Interviewer: The target is a four-helix bundle protein from Crocinitomicaceae, possibly a single domain of it: MKPNKEILQAKIDARHYSRELIRDVFQATEHFPKNDPERIASQLRKKVLSASSFLAHGTVKHDVDEQKQDLLIVMGELREVLKFITIAHHLRYATDLEKSKVRNSISNVINALDKLVISLGGFE

The starting minibinder is: MSRRKPIEFFLDDENYMYVWRLKGDPDDPRFLVQYPDENGRQVRRRMTADELNDFRIRLRKRFQQ

Predicted complex (target, then binder):
Amino acid sequence: MKPNKEILQAKIDARHYSRELIRDVFQATEHFPKNDPERIASQLRKKVLSASSFLAHGTVKHDVDEQKQDLLIVMGELREVLKFITIAHHLRYATDLEKSKVRNSISNVINALDKLVISLGGFE
Amino acid sequence: MSRRKPIEFFLDDENYMYVWRLKGDPDDPRFLVQYPDENGRQVRRRMTADELNDFRIRLRKRFQQ
């Protein structure tokens, strides 16, 4: 099966925006209170790194079903990042700008992932 | 079984778009898409691949702040 140029571009975009998201999360959490009983900073960092790992592994797999499974895990992890940055903002750990940057980077990753998942087929 | 699980694409903390691939011509894939309308009611619509590709971006923008 020949690689589709559109699929390759979506993988490149997802990886690029994933790196931006990692940067945004680590920059935002750097200034979170050290006394954080809900460990919001730790959870944000853990989830974004997990998403990056599944994205890297999923995009190099040959089996379409395994690739899709990893990409769906990435989507779940990104949803958790969105949840925790929203909580951090409500707790005033994250500024409006920090929340906005993280949400924008998540949107860019998800737009690339949606395209990749839809293009790969295998919704079955 | 003809029933299949949809793929869930989150829109925000609480909202999802659900997509099923319909049986048919593999060269012209069609989808059933369930999503919240402007009033928050769940509606279903059939879409081509091109329609879905454009729609998903527009829909997600409604949920960005």

How does it sit?

Designer: It lays strands and a helix against the target's helices and tail. The structures and binding verdicts here all come from computation, not measurement. Binder Phe9 and Phe10 cover a largely hydrophobic patch, while binder Arg56 and Arg60 pair with target Asp114. Every residue we name up to position 65 is the binder's; higher numbers are the target's.

Interviewer: Take p.Phe10Tyr/p.Phe63Tyr. Phe10, on the first strand, contacts target Leu78, Arg79, Leu82, Ile106 and Ile110; helical Phe63 makes a backbone hydrogen bond to Arg103. Better or worse?

Designer: Predicted worse, with no reliable placement, so the starting design remains the current lead. A hydroxyl may be unwelcome among those leucines and isoleucines.

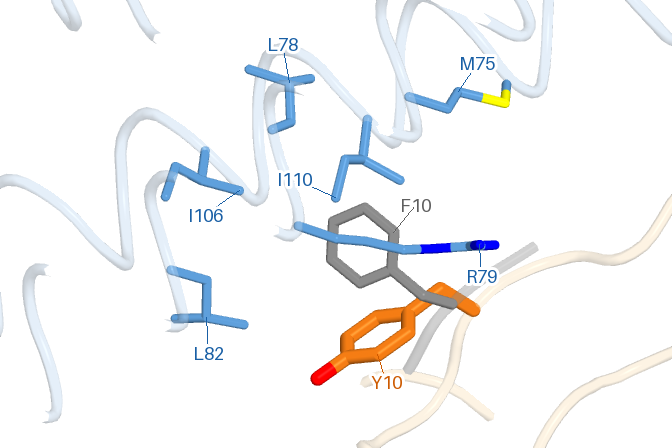
Binder p.Phe10Tyr near target Leu78, Leu82 and Ile110, with the old side chain gray, the new orange and the target blue. These views use one predicted model apiece and draw its polar contacts as dashes; some don't hold up in repeat predictions, and the text doesn't count them.

Interviewer: Is p.Asn53Ser/p.Ile57Val favourable? These helix residues only graze target Lys115 and Asn111, respectively.

Designer: Unfavourable, the prediction says, and the pose is uncertain. Such faint contacts don't explain it.

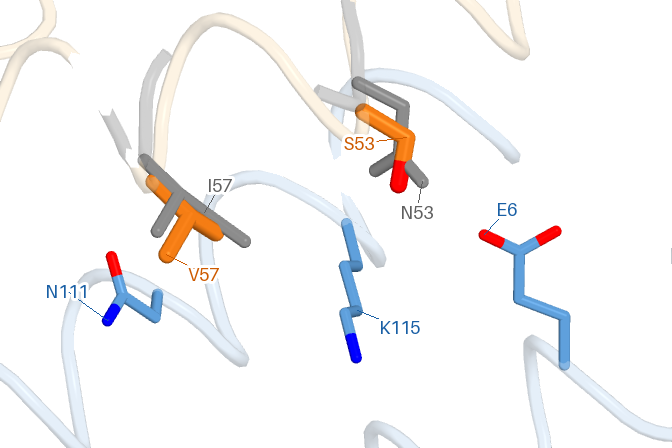
Changes p.Asn53Ser/p.Ile57Val beside target Asn111 and Lys115.

Interviewer: In p.Arg56Ile/p.Gln65Arg, Arg56 starts with its salt bridge, packing against Lys115 and a hydrogen bond to Asn111's backbone. Terminal Gln65 brushes Arg103. Is binding lost?

Designer: Yes, modelled binding declines, and no clear pose emerges. Isoleucine cannot supply those polar bonds, which probably matters.

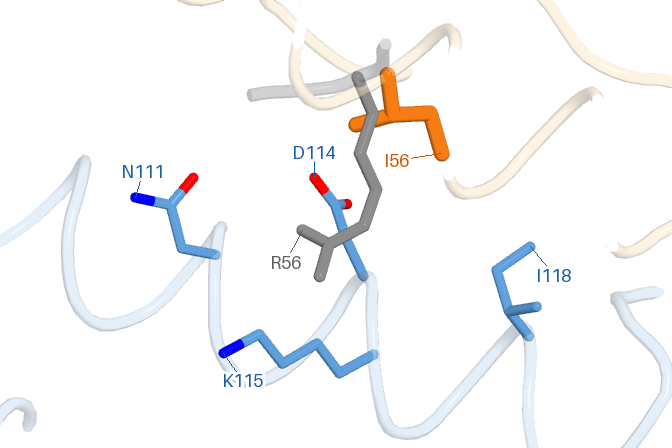
Change p.Arg56Ile near target Asn111, Asp114 and Lys115.

Interviewer: For p.Phe9His/p.Gln64Lys, Phe9 rests on target Met75, Asp114 and Val117, and Gln64, late in the helix, skims Arg103 and Ser107. Gain, loss or no change?

Designer: A predicted loss, without dependable contacts. Histidine is more polar than phenylalanine, and lysine may be repelled by Arg103.

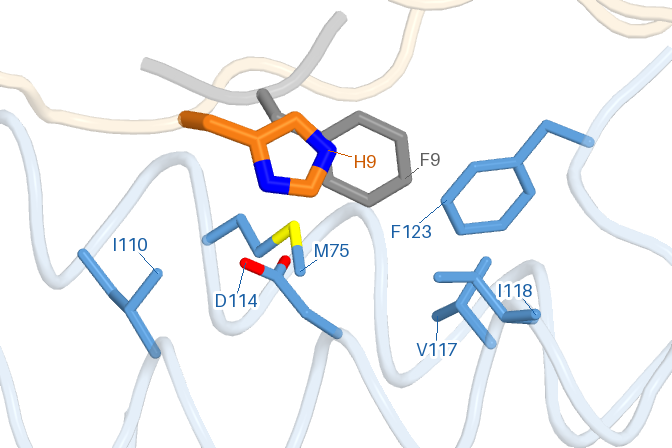
Change p.Phe9His near target Met75, Asp114 and Val117.

Interviewer: With p.Glu8Pro/p.Phe10Ile, Glu8 hardly reaches Met75, while Phe10 fills its hydrophobic patch. Better or worse than the current lead?

Designer: Computed to be worse, with docking unresolved. Proline could disrupt the strand, and isoleucine may underfill the patch.

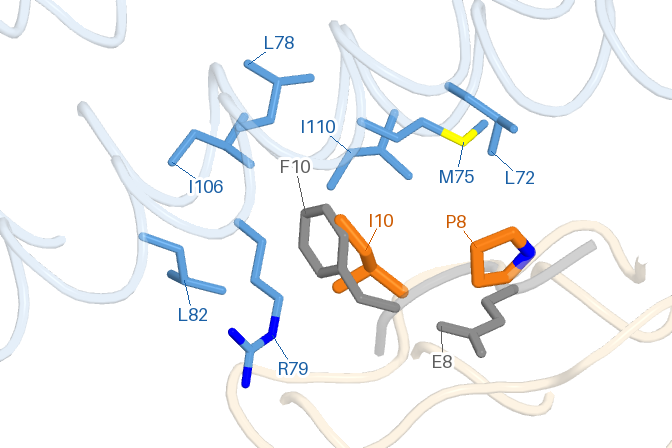
Changes p.Glu8Pro/p.Phe10Ile near target Met75, Leu78 and Leu82.

Interviewer: Is p.Ile7Leu/p.Phe10Glu favourable? It alters that same ring and its strand neighbour Ile7, which leans on target Phe123.

Designer: No, it is predicted to be strongly unfavourable and finds no convincing pose. Burying a charge among hydrophobic side chains is the likely cost.

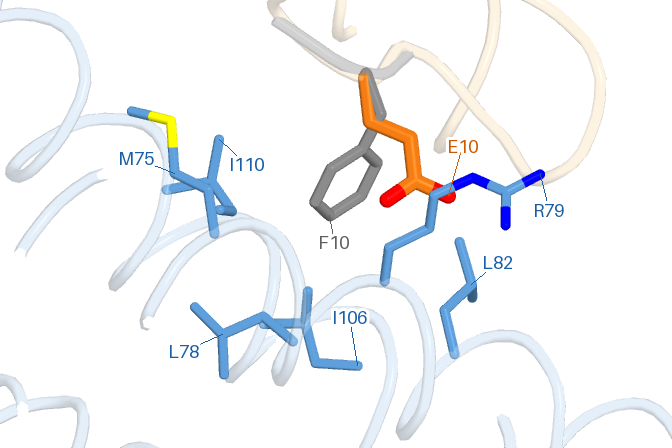
Change p.Phe10Glu overlaid on the current lead's pose, near target Leu78, Leu82 and Ile106.

Interviewer: Mutant p.Arg56Val/p.Ile57Leu replaces an Asp114 partner and the light contact with Asn111. Is binding lost?

Designer: Yes, it is expected to weaken, and the placement is doubtful. Valine, like isoleucine, leaves no way to form that salt bridge.

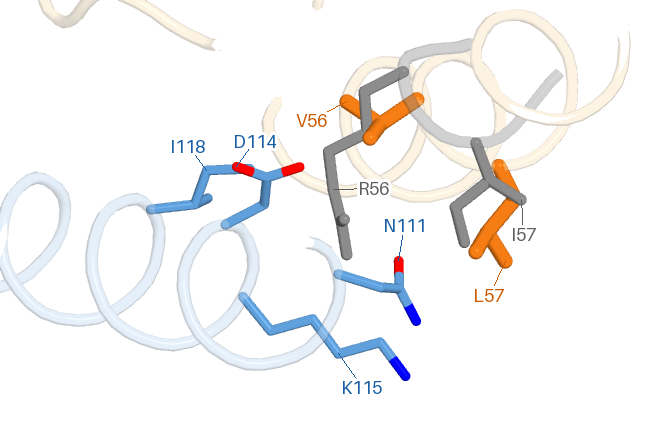
Changes p.Arg56Val/p.Ile57Leu near target Asn111, Asp114 and Lys115.

Interviewer: Consider p.Phe10Leu/p.Phe31Val. Phe10 sits by Leu78 and Leu82; Phe31, on the third strand, meets target Ile118 and Phe123. Gain, loss or no change?

Designer: A computed loss, with no settled pose. Both replacements are hydrophobic, so ring size and shape may matter too.

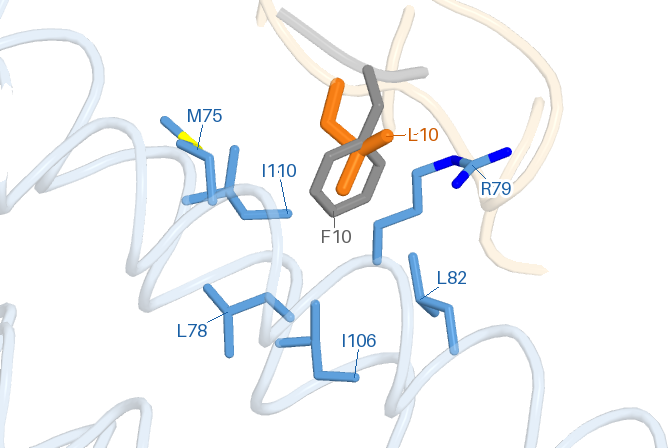
Change p.Phe10Leu near target Leu78, Leu82 and Ile110.

Interviewer: And p.Arg60Lys/p.Gln64Asn? Arg60 touches Ile110, hydrogen-bonds to Asn111 and pairs with Asp114; Gln64 lies at the rim. Better or worse?

Designer: Worse in the prediction, and not reliably positioned. Lysine keeps the charge but perhaps cannot bridge both polar partners as arginine does.

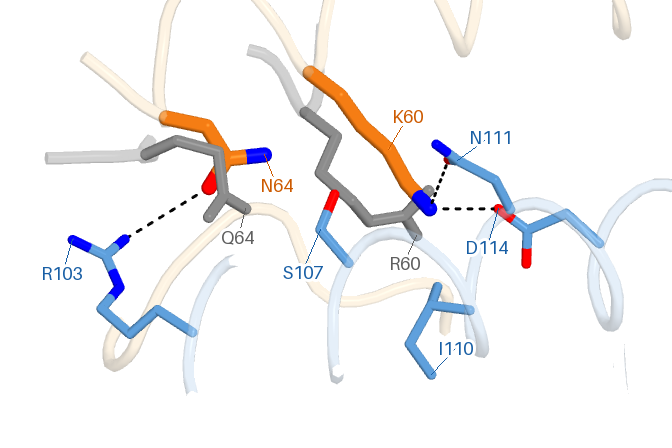
Changes p.Arg60Lys/p.Gln64Asn near target Arg103, Asn111 and Asp114.

Interviewer: Is p.Phe9Ala/p.Phe10Val favourable? These rings cover the patch from Val117 across to Leu82.

Designer: Highly unfavourable, as modelled, with no trustworthy pose. Shrinking both presumably removes much of the hydrophobic packing.

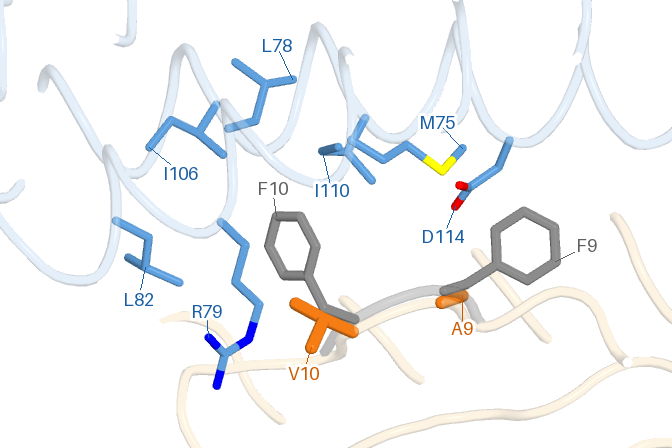
Changes p.Phe9Ala/p.Phe10Val overlaid on the current lead's pose, near target Met75, Leu78 and Ile110.

Interviewer: In p.Tyr16Trp/p.Gln65Arg, second-strand Tyr16 lies against target Arg79 and hydrogen-bonds to it, while Gln65 is just within reach of Arg103. Is binding lost?

Designer: Yes, predicted binding falls and the arrangement is unclear. Tryptophan lacks tyrosine's hydroxyl, though a new arginine near Arg103 could also hurt.

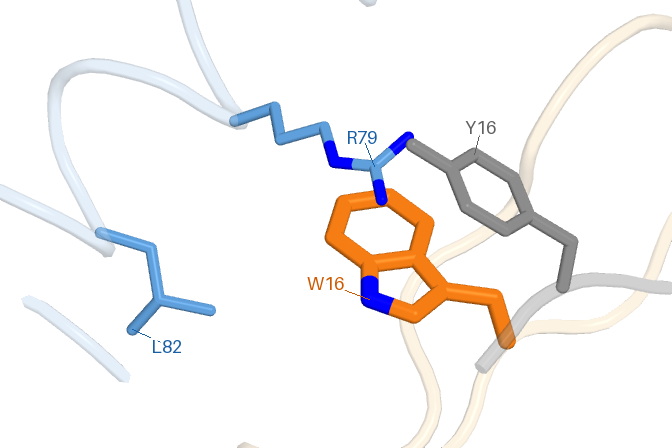
Change p.Tyr16Trp beside target Arg79 and Leu82.

Interviewer: For p.Ile7Tyr/p.Leu52Val, Ile7 contacts Phe123 and helical Leu52 contacts Ile118. Gain, loss or no change?

Designer: An expected loss, with no firm placement. Tyrosine might crowd its site, or valine might fall short of Ile118.

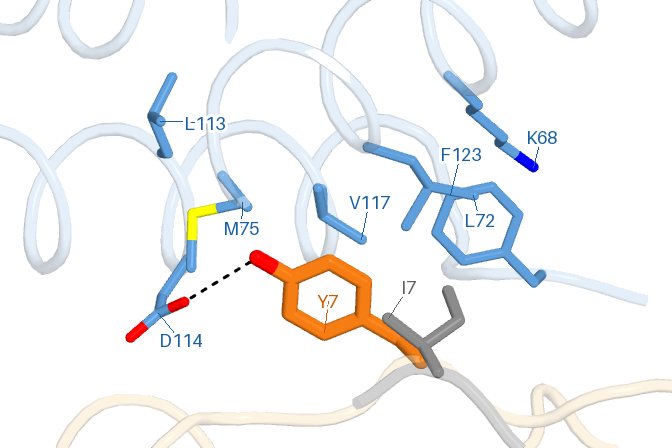
Change p.Ile7Tyr near target Lys68, Val117 and Phe123.

Interviewer: What about p.Lys5Tyr/p.Phe9Trp? Loop residue Lys5 grazes Phe123, and Phe9 lies against Met75 and Val117. Better or worse?

Designer: Predicted worse, and its contacts can't be trusted. Tryptophan may be too bulky there.

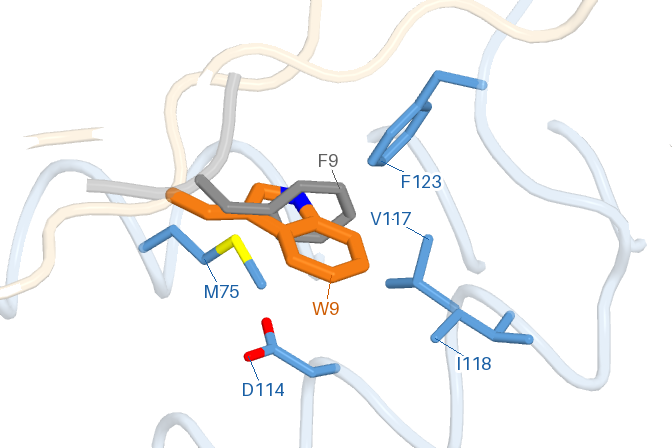
Change p.Phe9Trp near target Met75, Val117 and Ile118.

Interviewer: Is p.Phe31His/p.Gln65Arg favourable? It swaps the ring on Ile118 and Phe123, and the terminal residue near Arg103.

Designer: No, it is computed as unfavourable, with an uncertain pose. Histidine may cover those hydrophobic partners poorly, but every mutant carrying Arg65 has fared worse, so the cause is ambiguous.

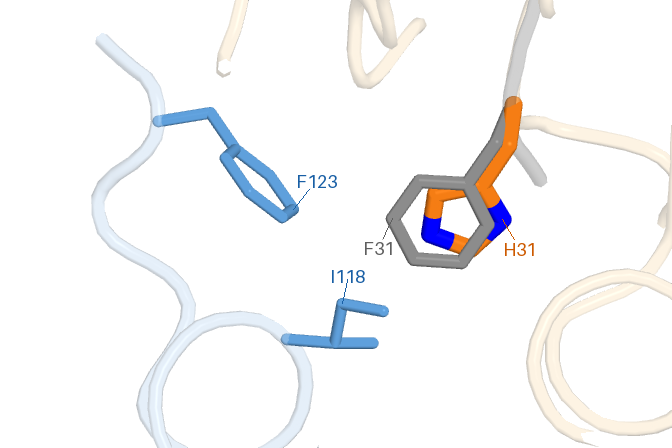
Change p.Phe31His overlaid on the current lead's pose, beside target Ile118 and Phe123.

Interviewer: Mutant p.Arg56Gln/p.Arg60Leu replaces both residues bonded to Asn111 and Asp114. Is binding lost?

Designer: Yes, predicted binding drops sharply, and no credible pose remains. Asp114 loses both positive partners, which plausibly explains the size of the drop.

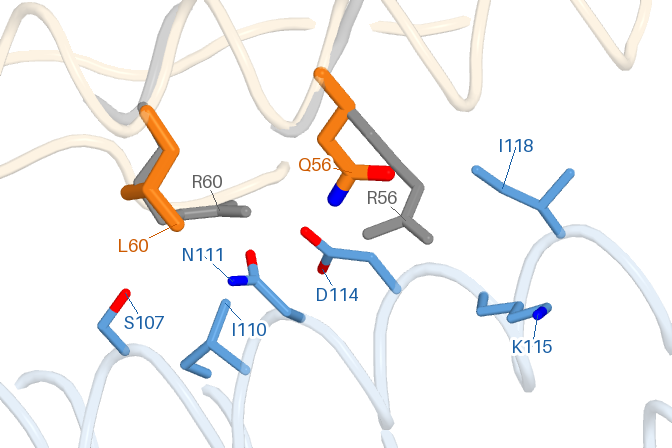
Changes p.Arg56Gln/p.Arg60Leu overlaid on the current lead's pose, near target Asn111 and Asp114.

Interviewer: For p.Phe31Tyr/p.Gln64Met, Phe31 rests on Ile118 and Phe123, and Gln64 skims Arg103 and Ser107. Gain, loss or no change?

Designer: A large predicted gain, making this the current lead. Tyr31 keeps both partners. Met64 packs against target Leu82 and Arg103, with a backbone hydrogen bond to the latter. Elsewhere, binder Asp13 gains a hydrogen bond to Thr86 and a salt bridge to Arg103, and Ile57 settles against Asn111. Methionine probably extends the hydrophobic contact as lysine and asparagine could not, but neither change is tested alone.

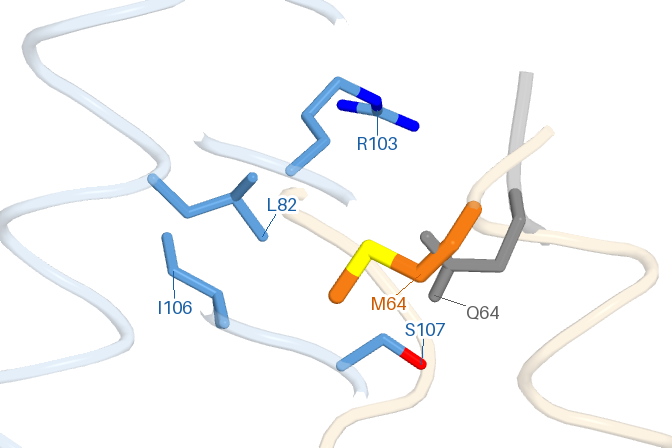
Change p.Gln64Met near target Leu82, Arg103 and Ile106.

Interviewer: Now add p.Asp13Glu/p.Asn53Tyr to that lead. Loop residue Asp13 touches Leu82 and bonds to Thr86 and Arg103; Asn53 scarcely meets Lys115. Better or worse?

Designer: Predicted better, so both changes are kept. Glu13 retains those contacts, adds packing against Lys83 and Thr86, and makes a backbone hydrogen bond to Arg79. Tyr53 lies against Lys115 and Ile118 and hydrogen-bonds to Ser119. Longer reach may help at both positions, though their contributions can't be separated.

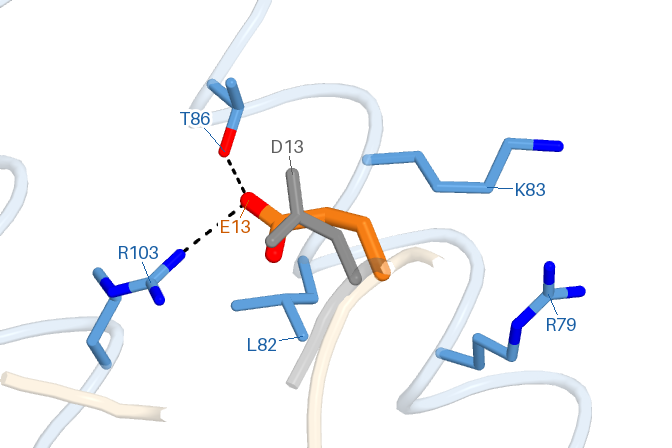
Change p.Asp13Glu near target Arg79, Lys83, Thr86 and Arg103.

Interviewer: Which design is best overall?

Designer: That one, carrying p.Asp13Glu/p.Phe31Tyr/p.Asn53Tyr/p.Gln64Met. It is predicted to bind far better than the start, with a confidently modelled interface.

Its sequence is: MSRRKPIEFFLDEENYMYVWRLKGDPDDPRYLVQYPDENGRQVRRRMTADELYDFRIRLRKRFMQ

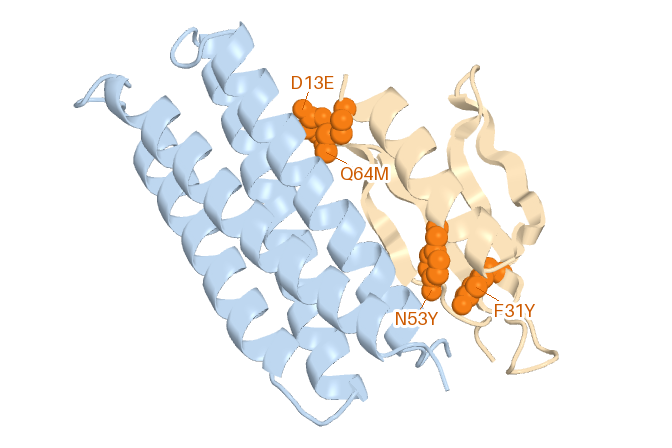
The final complex, with the target pale blue, the binder pale orange and the changed side chains as orange spheres.

Interviewer: So what does this target want?

Designer: The predictions favour phenylalanines at binder positions 9 and 10 on the hydrophobic patch, and arginines at 56 and 60 facing target Asn111 and Asp114. Around target Ile118 and Phe123, they favour hydrophobic packing from Ile7, Leu52 and a six-membered ring at 31. At the edges, they favour Tyr16 on Arg79, Glu13 reaching Thr86 and Arg103, Tyr53 reaching Ser119, and Met64 against Leu82.

They disfavour shrinking, enlarging or adding polarity to the central phenylalanines, replacing either arginine, and possibly putting positive charge near Arg103. Because all the changes come in pairs, each single-position preference remains an inference.